The target is a galectin from Mizuhopecten yessoensis.

Target sequence: MPIPGDMTAGRIVTISGTPRTGCKRFTINLECVKTAIKDIAFHIDVRMQRLGHSHQVIRNSCIRGRWGDEEKHVPYFPFQANASFDITILSEHDMFKVAVNNQHFTEFYHRMLKLDRINVINISGDVQLTKISFQ

Starting nanobody, numbered sequentially along the chain: QVQLQESGGGLVQAGGSLRLSCAASGTSLRDYIPGWYRQAPGKEREFVATINAEGDTLYADSVKGRFTISRDNAKNTVYLQMNSLKPEDTAVYYCAVRPASSGRKLYWGQGTQVTVSS

The two are predicted to dock like this:
């Protein structure tokens, strides 16, 4: 969906939703989409616990077709199937700050620096969305 | 291991210019995103400017149009050209680098004092 405006410093996106029963994965992307080119400035990949694997929240970027290094460290795992969440993404000059349920979660230093070109939020996977708001 | 050496700070009158340099050793800056930060007395350290390997730049609003960040990968050095300096630009300026693909590990220089007199 289009972002009204952009993601320059001071902008806030809030995503409210609930992972469905049996959810294995959902993703949130902040994207720079123009013509035939799509860059993912900020990729959040929530992986619920499954057979043989721990739950993870993987952050990355995909710029000019190249994925960067995954950032996997999390202070806690805040998502549960059938439990509602609020994800807040604050853009600062040098990083995105992410909170979940009004508690600081992680930081992601900007890799794609043209923040004024971030124009799409894309949310996919086994999640029921209730609200996406922009400030 | 990355080591950073800043230089170019000093005392300058308002309206003047300074050029800060940050020489890196122990690795190549090609794999890093360098930036400049500053800390005025009694204030939190704040972002000033950053530049990626493609040459894209990002500036704090307070310095946009007056400061220019650049890099010279052959010299393993990052620069900050500061023009039209104001007394509120007085601070210790820090060079920092982070791996281009990782946002949580910053390597910091020791800082260089910039003082802008009115």
């Amino acid at each position: 969906m289009p972002i009204p405006g952009d993601m320059t410093a001071g902008r806030i996106v809030t995503i409210s939703g609930t992972p469905r029963t049996g959810c294995k994965r959902f993703t949130i992307n902040l994207e720079c989409v123009k013509t035939a080119i799509k860059d993912i400035a900020f990729h959040i990949d929530v992986r619920m616990q499954r057979l043989g694997h721990s739950h993870q929240v993987i952050r990355n970027s995909c710029i000019r077709g190249r994925w960067g290094d995954e950032e996997k460290h999390v202070p806690y795992f805040p998502f549960q199937a059938n439990a509602s969440f609020d994800i807040t993404i604050l853009s600062e000059h040098d990083m995105f700050k992410v909170a979940v349920n009004n508690q600081h979660f992680t930081e992601f230093y900007h890799r794609m620096l043209k923040l004024d070109r971030i124009n799409v939020i894309n949310i996919s996977g086994d999640v029921q969305l209730t609200k996406i708001s922009f400030q | 291991q990355v080591q950073l050496q800043e230089s170019g700070g000093g005392l300058v009158q308002a309206g003047g210019s300074l050029r800060l340099s940050c020489a890196a050793s122990g690795t190549s800056l090609r794999d890093y995103i360098p930036g400049w930060y500053r800390q005025a007395p009694g204030k939190e350290r704040e972002f000033v400017a950053t530049i990626n390997a493609e040459g894209d730049t990002l500036y704090a609003d307070s310095v946009k149009g007056r400061f220019t960040i650049s890099r010279d990968n052959a010299k393993n050095t990052v620069y900050l050209q500061m023009n039209s300096l104001k007394p509120e630009d007085t601070a210790v300026y820090y060079c920092a680098v982070r791996p281009a693909s990782s946002g949580r590990k910053l390597y910091w220089g020791q800082g260089t004092q910039v003082t802008v007199s009115s």

Nothing here has been tested at the bench: all structures and all effects on binding are computed predictions.

What is the net effect on binding of the nanobody substitution Glu54→Asp?

Prediction: no appreciable net effect. In CDR2, Glu54 only grazes the target's Arg64, while the shorter Asp forms a salt bridge with it. The new pairing brings no clear benefit, perhaps because an exposed charge is already well served by water. The starting design remains the incumbent, the best design so far.

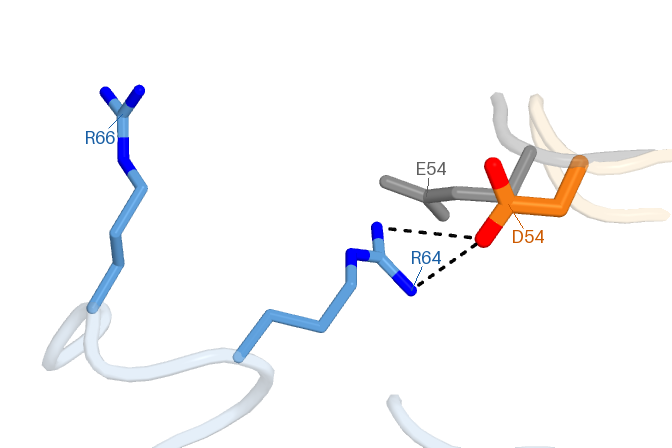
Glu54→Asp near the target's Arg64 and Arg66, with the old side chain in gray, the new one in orange and target residues in blue. Dashes in these pictures mark polar contacts in a single prediction; some don't hold up in repeat predictions, and the text doesn't count them.

Is the Ala100→Ser variant likely to gain or lose affinity?

Prediction: likely neither. Both side chains at this CDR3 position just brush the target's Arg111, and the added hydroxyl finds no hydrogen-bond partner on the target. The binder's Ile33 does settle against Arg111, but the incumbent stands.

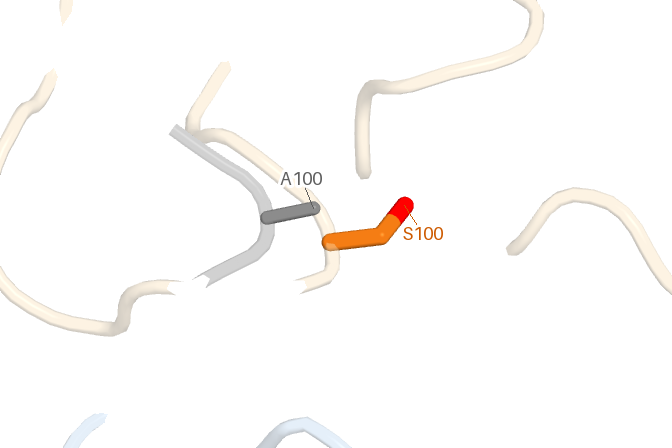
Ala100→Ser, with no target residue close enough to be drawn.

Is Gly103→Lys affinity-enhancing, affinity-reducing or affinity-neutral?

Prediction: affinity-reducing. Gly103, in CDR3, lies lightly against the target's Glu71 and Tyr109. Lysine might seem a good match for the glutamate, yet it makes no lasting contact. Meanwhile the binder's Ser101 loses its hydrogen bonds to the target's Asp69 and Arg111, suggesting that the loop is disturbed. Glycine stays.

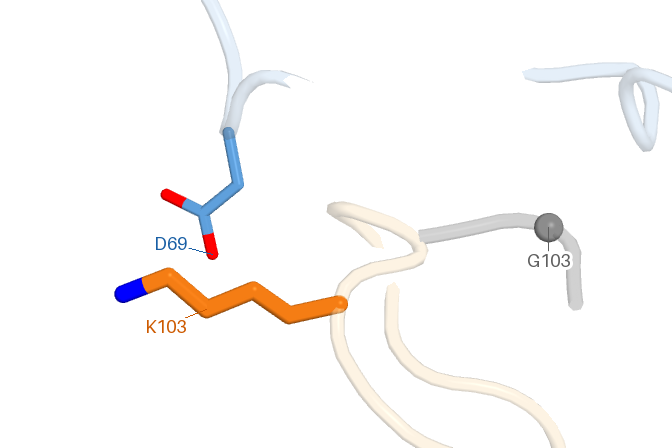
Gly103→Lys near the target's Asp69, with the old binder superimposed on the new pose.

How does Ile33→Arg rate as a modification to binding?

Prediction: harmful, most likely. Ile33, in CDR1, skims the target's His110 and Arg111. Arginine packs against Arg111 and hydrogen-bonds to the backbone of His110, but the binder's Arg98 loses its own bond to that backbone. The two binder arginines may be competing for one site, and the substitution is dropped.

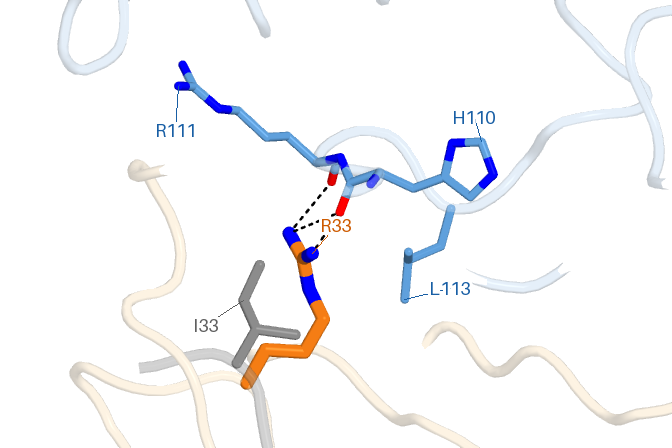
Ile33→Arg beside the target's His110, Arg111 and Leu113.

What does Ala100→Gln do to binding overall?

Prediction: essentially nothing. Despite its length, glutamine makes the same marginal contact with the target's Arg111 as alanine and serine. This position appears tolerant, and the incumbent keeps Ala100.

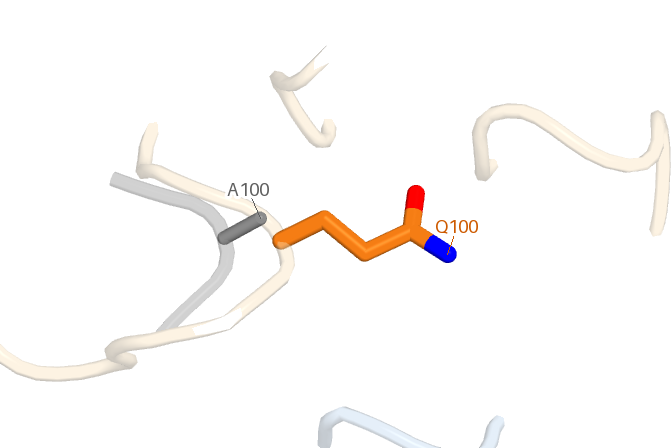
Ala100→Gln, with no target residue near enough to show.

Should the Ser102→Ala/Arg104→Tyr variant gain or lose affinity?

Prediction: likely to gain affinity. In CDR3, Ser102 only grazed the target's Glu71 and Arg111, whereas Ala102 packs against Asp69. Arg104 loosely skirted the target's Glu71, Thr106, Glu107 and Tyr109, whereas Tyr104 rests on Glu71.

Even acidic residues offer carbon surface to a methyl group or a ring, and a snug fit may be worth more here than a loosely placed positive charge. Since the substitutions arrive together, neither can take the credit alone. Both enter the new incumbent.

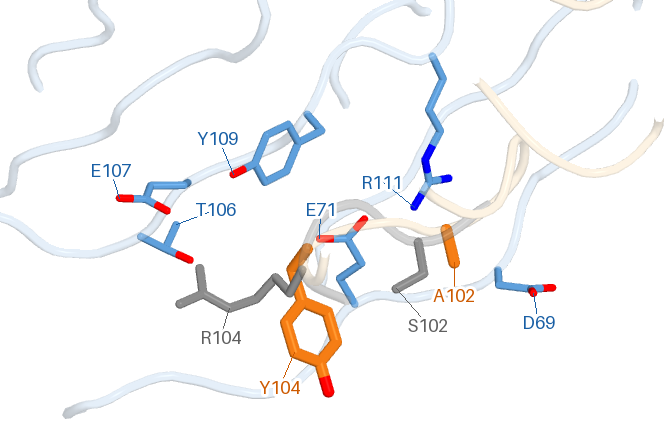
Ser102→Ala/Arg104→Tyr with the target's Asp69, Glu71, Thr106, Glu107, Tyr109 and Arg111.

Does Tyr59→Phe enhance affinity, reduce it or leave it alone?

Prediction: affinity-neutral. With or without its hydroxyl, this CDR2 residue makes only glancing contact with the target's His93. The hydroxyl seems to contribute little, and Tyr59 is retained.

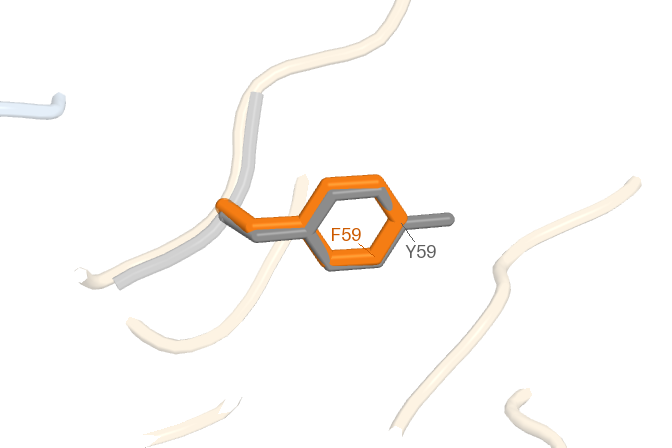
Tyr59→Phe, with no target residue within drawing range.

Is Asp56→Gly beneficial, harmful or neutral for binding?

Prediction: very harmful, most likely. Asp56, in CDR2, lies against the target's Lys114, with which it forms a salt bridge in the starting design. With glycine, no reliable bound arrangement emerges, so there are no new contacts to compare. Losing the acidic side chain is a plausible cause, though a more flexible backbone could also contribute. Asp56 stays.

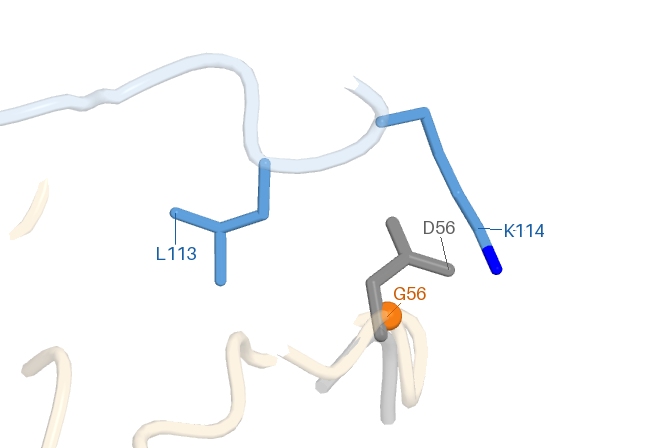
Asp56→Gly beside the target's Leu113 and Lys114.

What is the net effect of altering the incumbent with Arg98→Ser?

Prediction: a large net loss in binding. Arg98, in CDR3, packs against the target's Tyr109 and hydrogen-bonds to the backbone of His110. The serine variant cannot be placed on the target with confidence. Serine is presumably too short for either job, and the incumbent keeps its arginine.

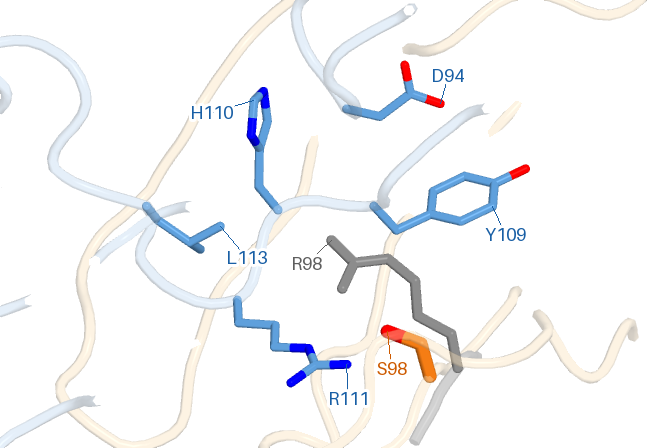
Arg98→Ser with the target's Asp94, Tyr109, His110, Arg111 and Leu113.

Is affinity likely to rise or fall with Leu58→Val?

Prediction: likely to rise. Leu58, in CDR2, sits on a hydrophobic patch formed by the target's Leu113 and Leu115. Valine keeps Leu113, gives up Leu115 and picks up His93. It branches closer to the backbone than leucine does, a shape that may suit this spot better. The Val58 variant becomes the incumbent.

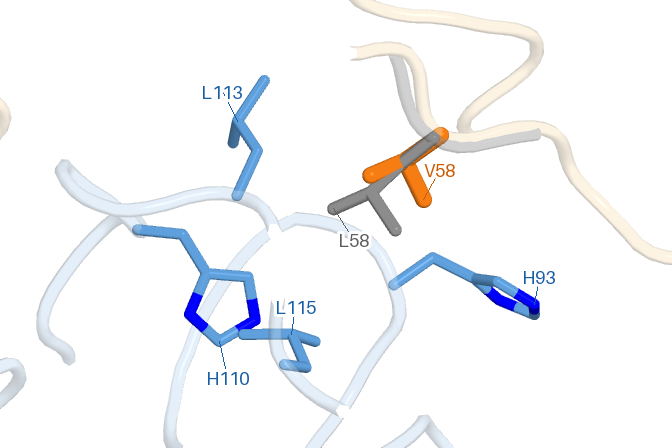
Leu58→Val among the target's His93, His110, Leu113 and Leu115.

Which category fits Val58→Ile: enhancing, reducing or neutral?

Prediction: affinity-enhancing. Isoleucine preserves valine's contacts with the target's His93 and Leu113 and recovers Leu115. It has the same early branch plus one more carbon, which apparently lets it span the whole patch. Leucine and isoleucine are isomers, so the progression points to shape rather than size alone. Ile58 is carried forward.

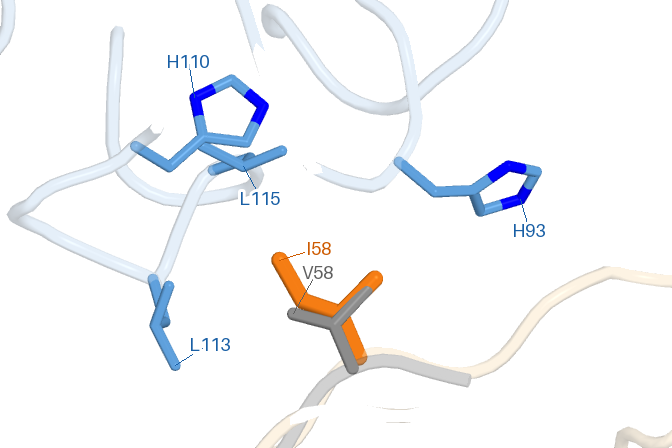
Val58→Ile among the target's His93, His110, Leu113 and Leu115.

How should Gly103→Ile be rated for binding?

Prediction: strongly harmful, most likely. In the incumbent, Gly103 grazes the target's Glu71, Tyr109 and Arg111, and isoleucine still grazes the first two. So small a change in contacts does not explain so large a loss. As with lysine, the loop may need a backbone shape or a close approach that glycine allows. The substitution is discarded.

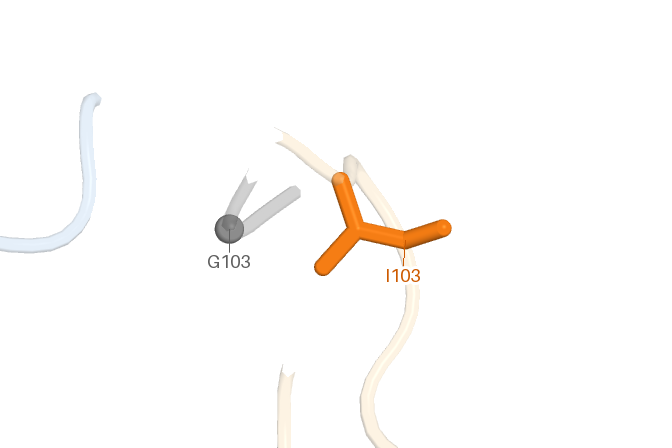
Gly103→Ile, with the old binder superimposed on the new pose and no target residue close enough to be drawn.

On balance, how does Ile51→Leu/Ser101→Asn change binding?

Prediction: no net effect to speak of. At position 51 in CDR2, either residue only brushes the target's Leu113. In CDR3, Asn101 adds packing against the target's Gly68 and retains Ser101's hydrogen bonds to Asp69 and Arg111. In this incumbent both bonds come from the binder's backbone, which probably explains why they survive a change of side chain. Neither substitution is adopted.

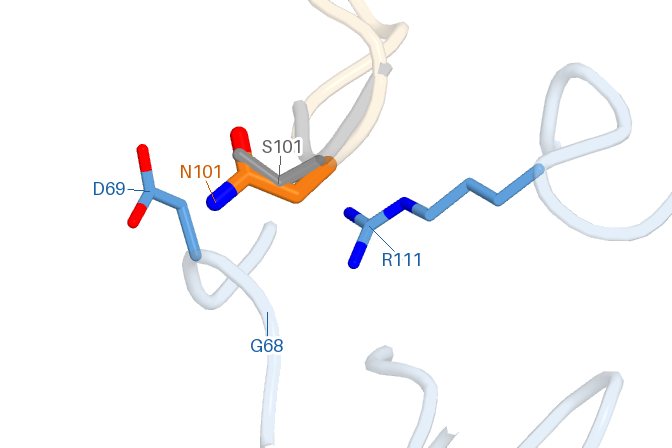
Ser101→Asn beside the target's Gly68, Asp69 and Arg111.

Is the Pro34→Leu variant likely to bind more or less tightly?

Prediction: likely more tightly. Neither proline nor leucine at this CDR1 position keeps up any contact with the target, so the contacts do not account for the gain. Leucine restores a backbone NH and might improve the nanobody's internal packing, but that is conjecture. Leu34 joins the incumbent.

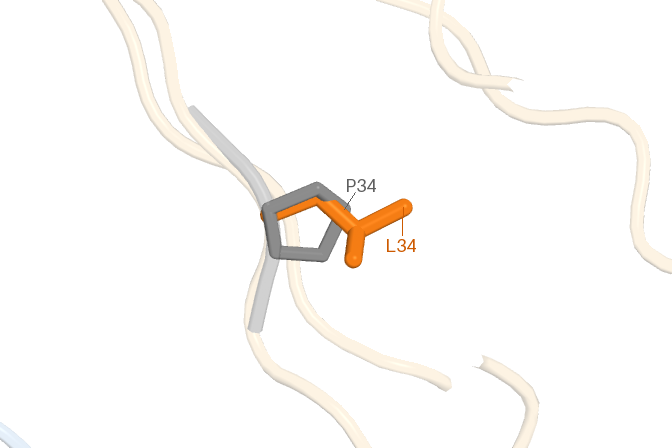
Pro34→Leu, with no target residue near enough to appear.

Would Gly103→Tyr enhance, reduce or preserve affinity?

Prediction: affinity-reducing. Where glycine made only faint contacts, tyrosine packs against the target's Glu71 and His73 and hydrogen-bonds to His73. However, the binder's neighboring Tyr104 loses its hold on Glu71. Charged, aliphatic and aromatic replacements all fare worse here, which suggests that a bulky side chain upsets how CDR3 sits even when it finds partners of its own. Gly103 stays.

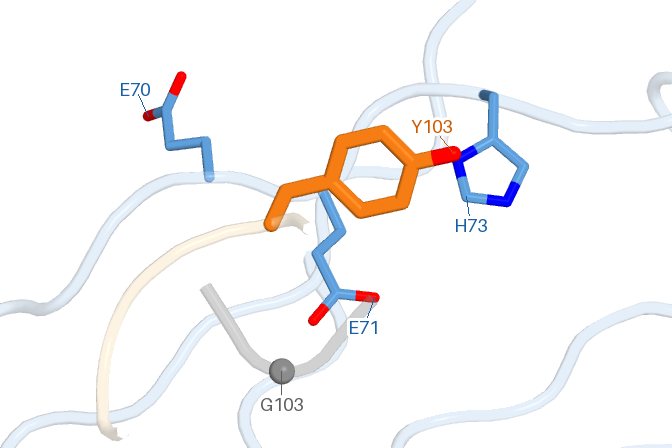
Gly103→Tyr near the target's Glu70, Glu71 and His73, with the old binder superimposed on the new pose.

The best design overall carries Pro34→Leu/Leu58→Ile/Ser102→Ala/Arg104→Tyr. It is predicted to bind far better than the starting nanobody, with a confidently modelled interface.

Its sequence: QVQLQESGGGLVQAGGSLRLSCAASGTSLRDYILGWYRQAPGKEREFVATINAEGDTIYADSVKGRFTISRDNAKNTVYLQMNSLKPEDTAVYYCAVRPASAGYKLYWGQGTQVTVSS

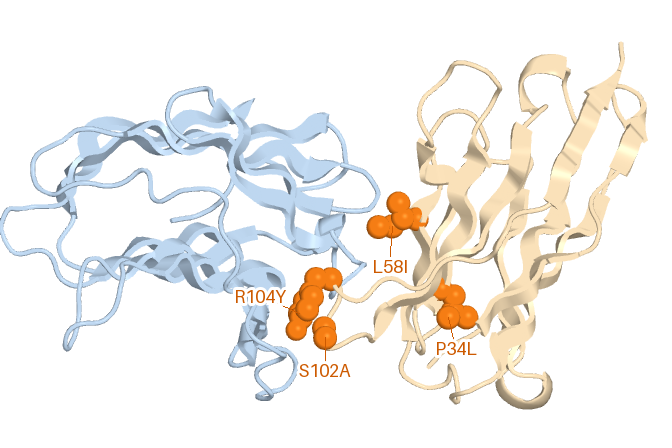
The final complex, with the target in pale blue, the binder in pale orange and the side chains that differ from the start as orange spheres.

What does this galectin want from a binder? The predictions favor keeping two charged anchors: a long, basic Arg98 that lies on the target's Tyr109 and reaches the His110 backbone, and an acidic Asp56 against the target's Lys114. Between Leu and Val and Ile at binder position 58, they favor Ile, whose branched hydrophobic side chain covers the target's His93, Leu113 and Leu115. The binder's Thr50 and Asn52 also pack on Leu113, and its framework Tyr37 and Phe47 engage the target's His93 and Asp94 region, though none of these four was varied.

In CDR3, the predictions favor a backbone at position 101 that can hydrogen-bond to the target's Asp69 and Arg111, glycine at 103, and the pairing of a small Ala102 with an aromatic Tyr104 against the target's Asp69 and Glu71. In CDR1, they prefer leucine to proline at 34, for reasons the interface does not reveal. Binder positions 51, 54, 59 and 100 appear indifferent to the substitutions tried.

The predictions argue against trimming either anchor, adding bulk at 103 or placing an arginine at 33. Against this target, a new contact that displaces an established one tends to be a poor trade.